The target is a CSD domain-containing protein: MPTGTIARLLIDKGFGFIRDESGIEHFFHRSAVRGAVFELLREGQRVEFTSEDSTKGPRAGDVRLIES

The starting nanobody, numbered sequentially along its chain, is: QVQLVESGGGLVQPGGSLRLSCVASGFTSIRNSYVELGWFRQAPGKEREGLSRIDEDNPSETSYSDSVKGRFTISRDNAKNTVYLQMNSLKPEDTAVYYCARTVYRYGSTPDIDYWGQGTQVTVSS

Predicted starting complex, target first:
């Protein structure tokens, strides 16, 4: 399961980006968040996620907070 | 080269409808980005106001400002690289220049990239 850190979060627009341990960023939409409320997320939180390639780069799914 | 071209503006009576089109050309994929297409307007003497947006990849991911929710509908046709704004129940307060925009959001604090069309005039008057 890939892990990373929420690197950018645009709460009012409903999306964000995760930087994984290799330094690659993954886009995620609020609909991909599991077990947490998207609006309560903060930049710097650690997450696990699934990732798929797309024409615009990696997109994250099943985004879950780890370590709390 | 990147272009957005709006069309479909004009003069309409209160209560009427118009459909605006925005044709996008010259865009290439930008890696590790989120892209949205949107409609904005600017009335004389007022600041530019965001109206609606749509996800470039998922046309069901839309949102609307309170001022137009229920009256305006954004949609897109991926085969034609075209975004539409269906405007119903038009009021004199909707008179403005309407702009299409394409915004690229990227990782970290890099500046977002905004592309704007030239605008199309909508006038709602009896």
């Amino acid at each position: 399961m890939p892990t990373g850190t929420i690197a950018r979060l645009l709460i009012d627009k409903g999306f964000g980006f995760i930087r994984d341990e290799s330094g690659i960023e993954h886009f995620f939409h609020r609909s991909a968040v599991r077990g947490a409320v998207f609006e309560l997320l903060r930049e710097g939180q650690r997450v696990e996620f699934t990732s798929e390639d797309s024409t615009k780069g990696p997109r994250a799914g099943d985004v879950r907070l780890i370590e709390s | 080269q990147v272009q957005l071209v709006e069309s479909g503006g004009g003069l309409v009576q209160p209560g009427g409808s118009l459909r605006l089109s925005c044709v996008a050309s010259g865009f290439t994929s930008i890696r590790n980005s989120y892209v949205e297409l949107g409609w904005f307007r600017q009335a004389p003497g007022k600041e530019r106001e965001g109206l609606s947006r749509i996800d470039e990849d998922n046309p069901s991911e839309t949102s609307y400002s309170d001022s137009v929710k229920g009256r305006f509908t954004i949609s897109r046709d991926n085969a034609k690289n075209t975004v539409y704004l269906q405007m119903n129940s038009l009021k004199p307060e909707d008179t403005a220049v309407y702009y299409c925009a394409r915004t690229v959001y990227r990782y970290g604090s890099t500046p977002d990239i905004d592309y704007w069309g030239q605008g199309t005039q909508v006038t709602v008057s009896s």

All structures and binding changes here are computer predictions, not laboratory measurements.

The first step combines V35I, E61D, Y107P and D112P, and computed binding goes down. In the starting nanobody, Val35 rests against target Lys56, Glu61 hydrogen-bonds to target His29, Tyr107 lies against target Phe17 and Glu25, and Asp112 forms a salt bridge with target Arg8. Two prolines could distort the CDR3 loop, but the variant cannot be placed reliably, so its contacts are unknown. The starting design remains the running best.

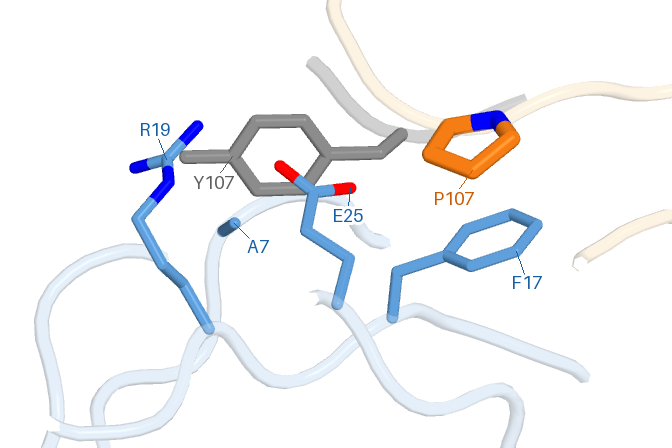
Y107P is shown near target Phe17, Arg19 and Glu25, with the old side chain gray, the new one orange and target residues blue. In every panel, a dashed line is a polar contact in that particular model; some don't hold up in repeat predictions, and the text doesn't count them.

Next, the pair N32Y and E36D is predicted to be harmful. Binder Asn32 makes a backbone-to-backbone hydrogen bond with target Lys56, and binder Glu36 pairs with target Lys13. No dependable arrangement emerges for the variant. A bulky tyrosine may disturb CDR1, or the shorter aspartate may fall short of its partner.

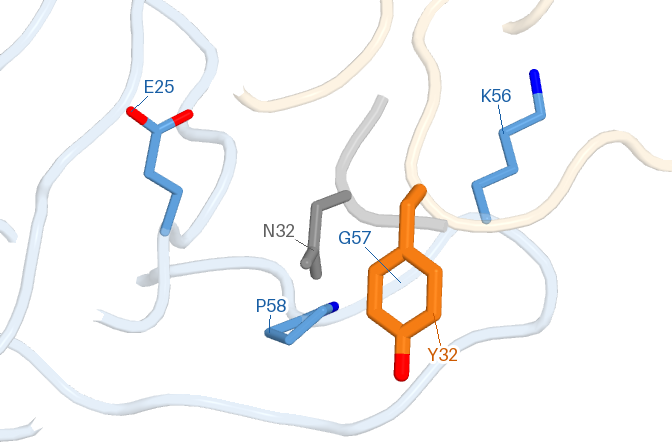
N32Y is shown with target Lys56, Gly57 and Pro58.

Together, N32S, V35Y, R106V and Y107R are predicted to destabilize the complex. Binder Asn32 and Val35 both meet target Lys56, while binder Arg106 has a backbone hydrogen bond with target Arg8. The new contacts are uncertain, although removing the binder's Tyr107 ring from beside target Phe17 is one plausible cost.

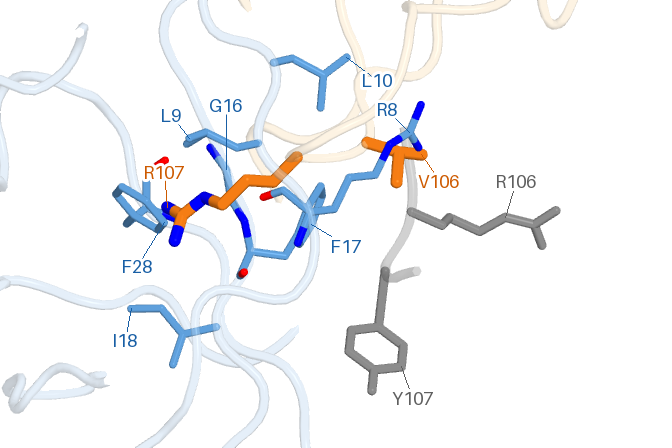
Y107R and R106V are overlaid on the earlier design's pose, near target Arg8, Leu10 and Phe17.

With S29F, I30V, S33V and D114T, computed binding goes up. Binder Val33 keeps serine's backbone hydrogen bond to target Lys56 and adds packing against it, plausibly because valine suits the lysine's hydrocarbon stem. The other three new side chains make little or no contact.

Elsewhere, binder Arg31 gains a salt bridge to target Asp53 and binder Tyr107 reaches target Gly57, while the links from binder Glu36 to target Lys13 and binder Arg106 to target Arg8 disappear. No substitution can be credited alone, and all four enter the running best.

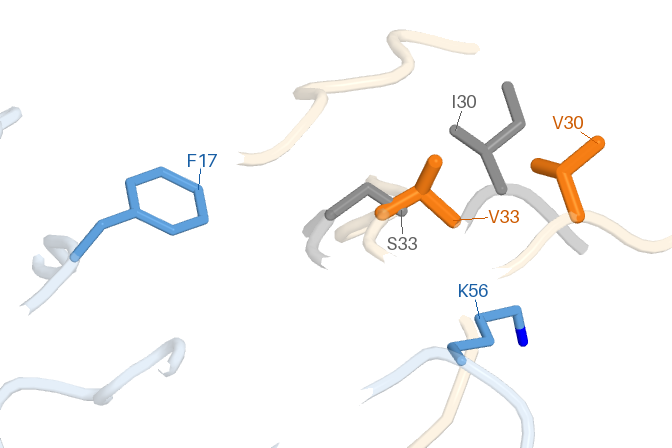
S33V and I30V are shown with target Phe17 and Lys56.

The step R31K, D57W, E61D and Y107F sends computed binding sharply down. In the running best, binder Arg31 pairs with target Asp53, binder Asp57 bridges target Lys56 and Arg59, and binder Tyr107 hydrogen-bonds to the backbone of target Pro58. Tryptophan lacks the charge and phenylalanine the hydroxyl for those last two roles, which may matter, though the variant's placement is unresolved.

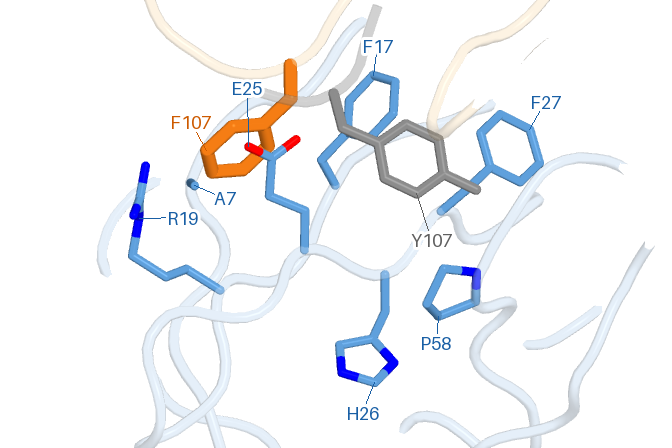
Y107F is shown among target Phe17, Glu25, Phe27 and Pro58.

Pairing N32S with Y107F is predicted to be very harmful. Binder Phe107 still lies against target Phe17 and Glu25 and now meets His26, but loses the target's Phe27, Gly57 and Pro58. Binder Ser32 only grazes target Lys56, without the earlier backbone bond. The binder also loses its Arg31 salt bridge and Val33 packing, and recovering its Glu36 salt bridge apparently does not compensate.

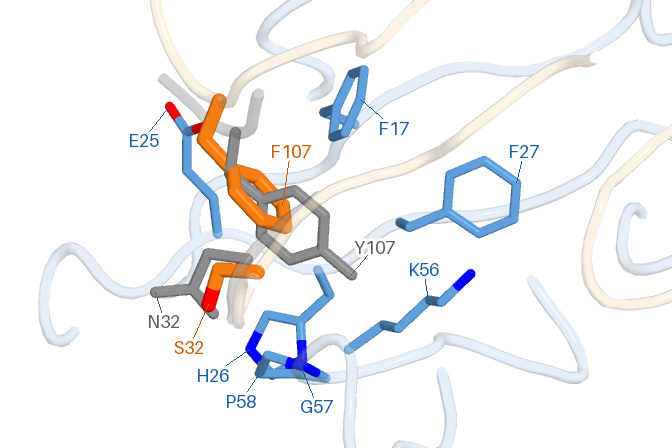
Y107F and N32S are shown with target Phe17, Glu25, Lys56 and Pro58.

Combining F29S, V33S, E61Y and Y107F is predicted to destabilize the complex greatly. Binder Tyr61 gains contacts with target His29 and Ser31, where glutamate made little contact. However, binder Ser33 keeps only the backbone bond to target Lys56, and binder Phe107 loses the hydrogen bond to target Pro58. These losses may outweigh the added contacts.

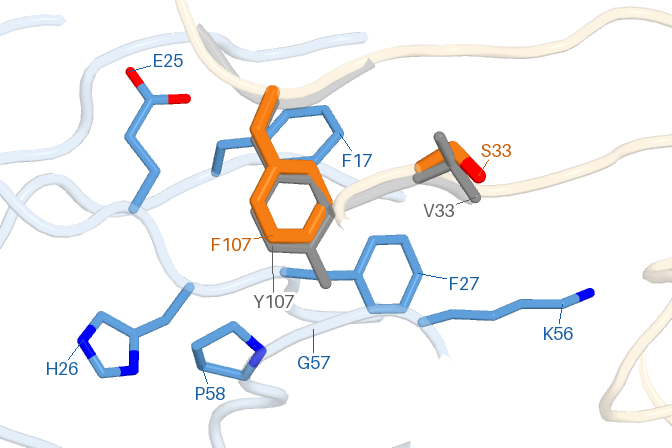
Y107F and V33S are shown with target Phe17, Phe27, Lys56 and Pro58.

With F29S and D112E, computed binding goes up sharply. Binder position 29 has no lasting target contact as either phenylalanine or serine. Binder Asp112 forms a salt bridge with target Arg8, which the longer Glu112 does not maintain. These contacts do not explain the gain. The variant becomes the running best, carrying Glu112 forward and restoring the original Ser29.

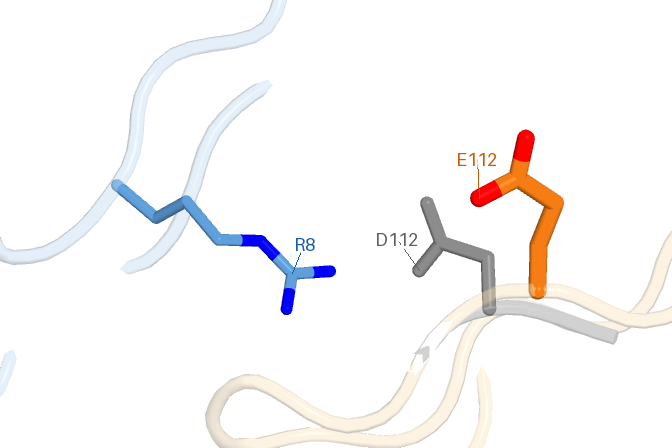
D112E is shown with target Arg8.

The set Y34N, D55I, E56P and E61D is predicted to be strongly harmful. In the running best, Tyr34 nestles against target Phe15, Phe27 and His29. Binder Asp55 engages target His29 and Arg59, binder Glu56 pairs with target Lys56, and binder Glu61 meets target His29 and Ser31. The variant has no trustworthy placement, perhaps because an aromatic ring and two complementary charges vanish at once.

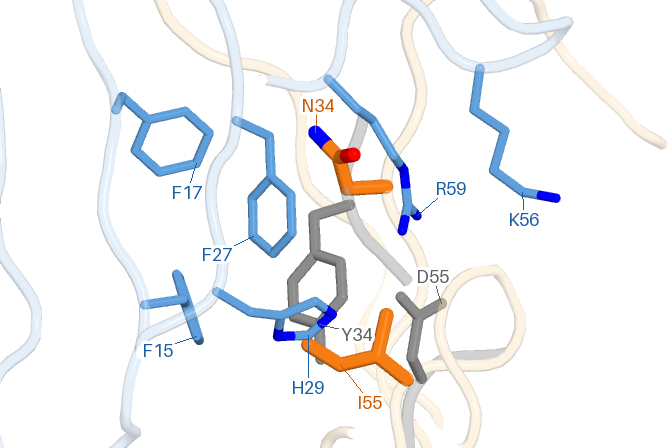
Y34N and D55I are overlaid on the earlier design's pose, near target Phe15, Phe27, His29 and Arg59.

After V33T, E61Y, Y107W and T114D, computed binding falls steeply. Threonine puts a polar group where binder Val33 leans on target Lys56, and tryptophan lacks the hydroxyl that binder Tyr107 offers to target Pro58. Either could contribute, but the new interface is too uncertain to tell.

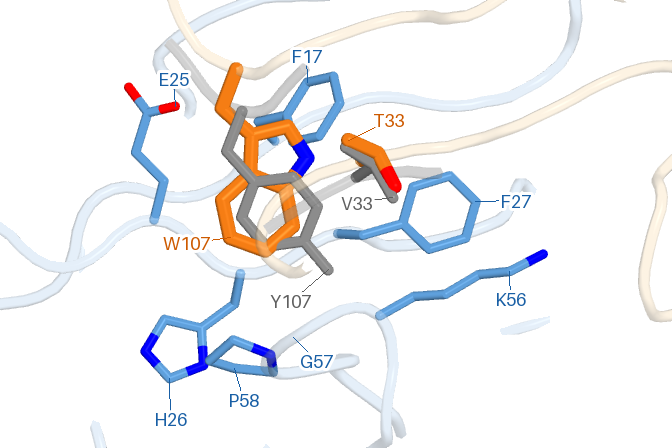
Y107W and V33T are shown with target Phe17, Phe27, Lys56 and Pro58.

Introducing R53Q, D55T, D57Q and R106W is predicted to destabilize the complex severely. Binder Arg53 sits against the like-charged target Lys13, so neutralizing it might relieve repulsion. Yet the step also removes binder Asp55 and Asp57, which both pair with target Arg59, with Asp57 also reaching target Lys56. Lost charge complementarity is a reasonable inference, although no reliable structure confirms it.

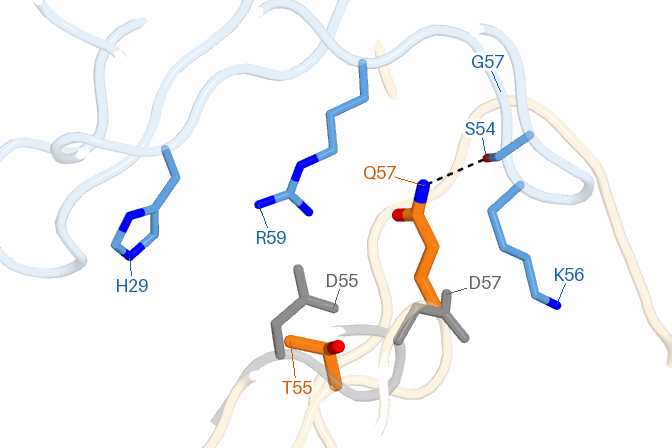
D57Q and D55T are shown with target His29, Lys56 and Arg59.

The substitutions Y34P and R53Y bring computed binding far down. Proline cannot reproduce the broad contact of binder Tyr34 with target Phe15, Phe27 and His29, and it may bend CDR1. Binder position 53 meanwhile acquires a ring where arginine touched target Lys13. The variant's orientation is unclear, and the two effects cannot be separated.

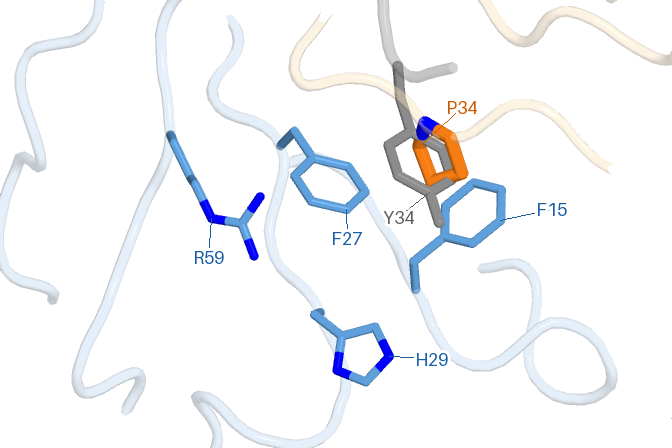
Y34P is shown with target Phe15, Phe27 and His29.

Taken together, R31P, E61D, R106F and Y107R are predicted to be highly harmful. Binder Arg31 pairs with target Asp53 and hydrogen-bonds to the backbone of target Ser54, roles that a proline side chain cannot fill. Arginine at binder position 107 is also probably a poor replacement for a ring beside target Phe17 and Phe27. Where the new side chains settle is unknown.

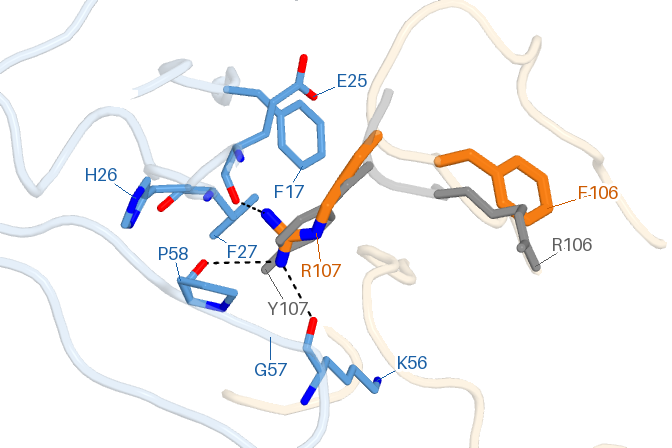
Y107R and R106F are shown with target Phe17, Glu25, Phe27 and Pro58.

For V30I with Y107W, the prediction is a much less stable complex. Binder position 30 only brushes target Thr55 and Lys56 with either side chain. Binder Trp107 retains contact with target Phe17, Glu25, Phe27 and Gly57, but leaves target Pro58 and hydrogen-bonds to the backbone of target Glu25 instead. This suggests that the site depends on the geometry of the ring and its hydrogen bond donor.

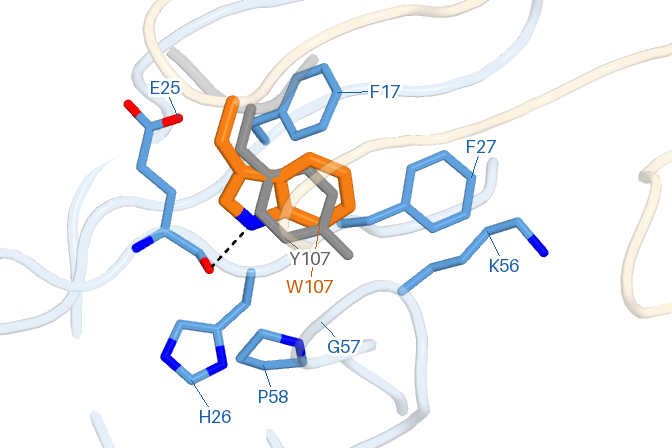
Y107W is shown among target Phe17, Glu25, Phe27 and Pro58.

Under E36D, D57G, Y107A and T110I, computed binding drops a long way. Binder Glu36 and Thr110 have only marginal contacts beforehand. Glycine removes the binder's Asp57 charge from beside target Lys56 and Arg59, and alanine removes its Tyr107 ring. These truncations seem the likelier causes, though the variant cannot be positioned with confidence.

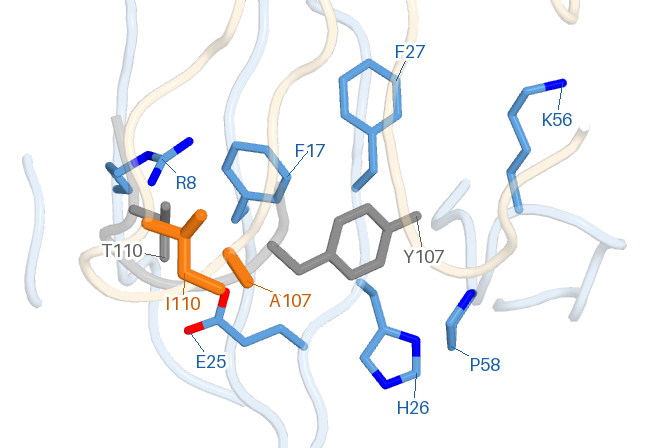
Y107A and T110I are overlaid on the earlier design's pose, near target Arg8, Phe17, Phe27 and Pro58.

The combination V33T, E61Y, R106V and Y107W is predicted to be very harmful. Binder Thr33 keeps the backbone bond to target Lys56 without valine's packing, and binder Trp107 loses target Gly57 and Pro58. Binder Tyr61 meets target His29 and Ser31 much as glutamate does, while binder Val106 stays peripheral. The binder's Tyr34 and Asp55 both lose target His29, so the disturbance seems to spread beyond the substituted sites.

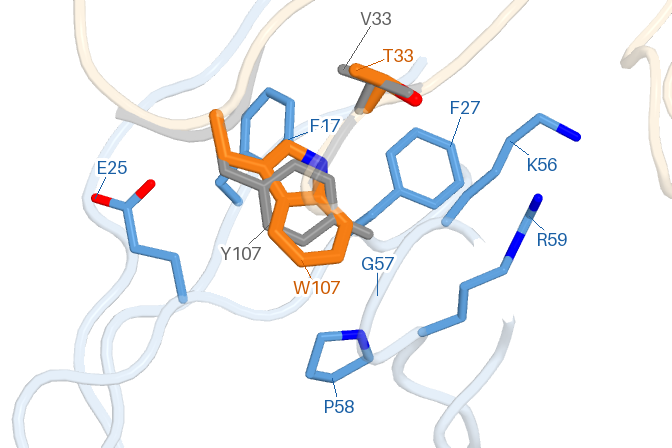
Y107W and V33T are shown with target Phe17, Phe27, Lys56 and Pro58.

With E61Y and Y107R, computed binding goes down markedly. Binder Glu61 hydrogen-bonds to target Ser31, and binder Tyr107 spans the target surface from Phe17 to Pro58. Arginine might seem a match for nearby target Glu25, but no credible bound arrangement appears, as in the earlier variants containing Y107R.

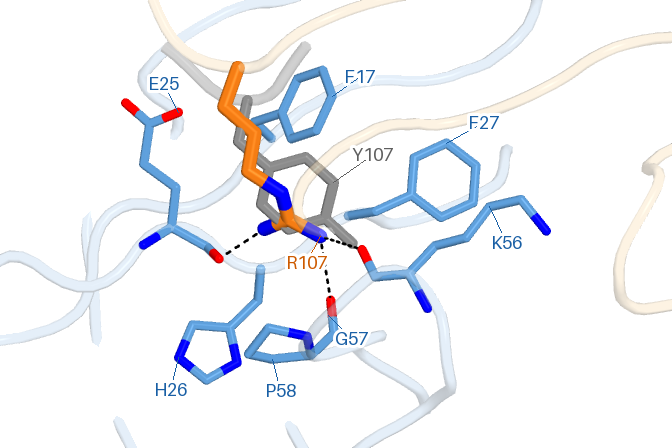
Y107R is shown with target Phe17, Glu25, Phe27 and Pro58.

Making V30I and V33S is predicted to destabilize the complex greatly. Binder position 30 remains at the fringe, while binder Ser33 holds the backbone bond to target Lys56 but loses the packing. Binder Val35 also leaves that lysine, and the binder's Tyr34 contact and Asp55 hydrogen bond with target His29 disappear. Val33 may help seat the whole loop, although a contribution from position 30 cannot be excluded.

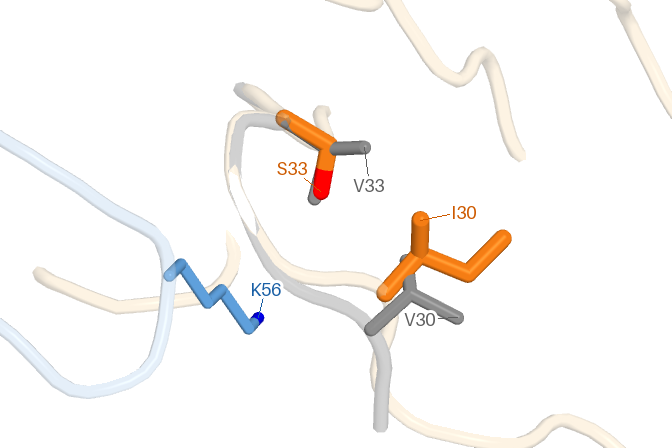
V33S and V30I are shown with target Lys56.

The pair V33A and Y107F lowers computed binding sharply. Binder Ala33 preserves only the backbone bond to target Lys56. Binder Phe107 keeps most of tyrosine's packing but cannot hydrogen-bond to target Pro58. The binder's Tyr34 and Tyr105 gain contact with target Phe17, while its Arg31 loses the salt bridge to target Asp53 and its Tyr34 leaves target His29. Removing just a few atoms appears enough to shift the interface.

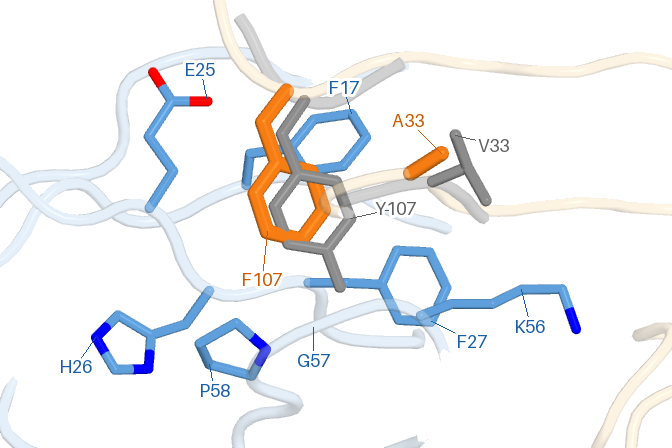
Y107F and V33A are shown with target Phe17, Phe27, Lys56 and Pro58.

The overall best is the design reached with F29S and D112E. It differs from the start by I30V, S33V, D112E and D114T, and its predicted binding is far better.

Its sequence is: QVQLVESGGGLVQPGGSLRLSCVASGFTSVRNVYVELGWFRQAPGKEREGLSRIDEDNPSETSYSDSVKGRFTISRDNAKNTVYLQMNSLKPEDTAVYYCARTVYRYGSTPEITYWGQGTQVTVSS

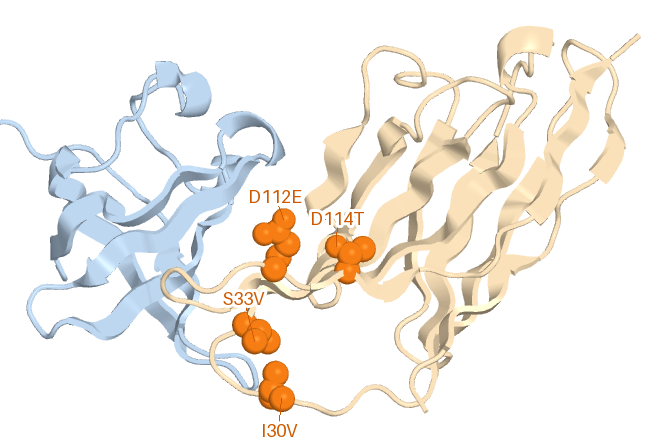
The whole final complex is shown with the target pale blue, the binder pale orange and side chains that differ from the start as orange spheres.

The predictions favor a binder that surrounds target Lys56 with both nonpolar and acidic groups. In CDR1, Asn32 and Val33 supply backbone hydrogen bonds, while Val33 and Val35 provide packing. In CDR2, Glu56 and Asp57 answer the lysine's charge, and Asp55 and Asp57 pair with target Arg59. Binder Arg31 complements target Asp53, and binder Glu61 reaches target His29 and Ser31.

They also favor tyrosines over the target's exposed rings: binder Tyr34 against target Phe15, Phe27 and His29, binder Tyr105 against target Leu10, Lys13 and Phe15, and binder Tyr107 against target Phe17 and Phe27, with a hydrogen bond to the backbone of target Pro58. The binder's Val30, Glu112 and Thr114 belong to the favored design, though direct contacts do not show why.

The predictions argue against smaller or polar replacements for binder Val33, loss of the CDR2 acids, prolines at contact positions and replacement of binder Tyr107, even by another aromatic residue. Each of these changes is tested only alongside others, so the advice is firmest where the pattern recurs, at binder positions 33 and 107.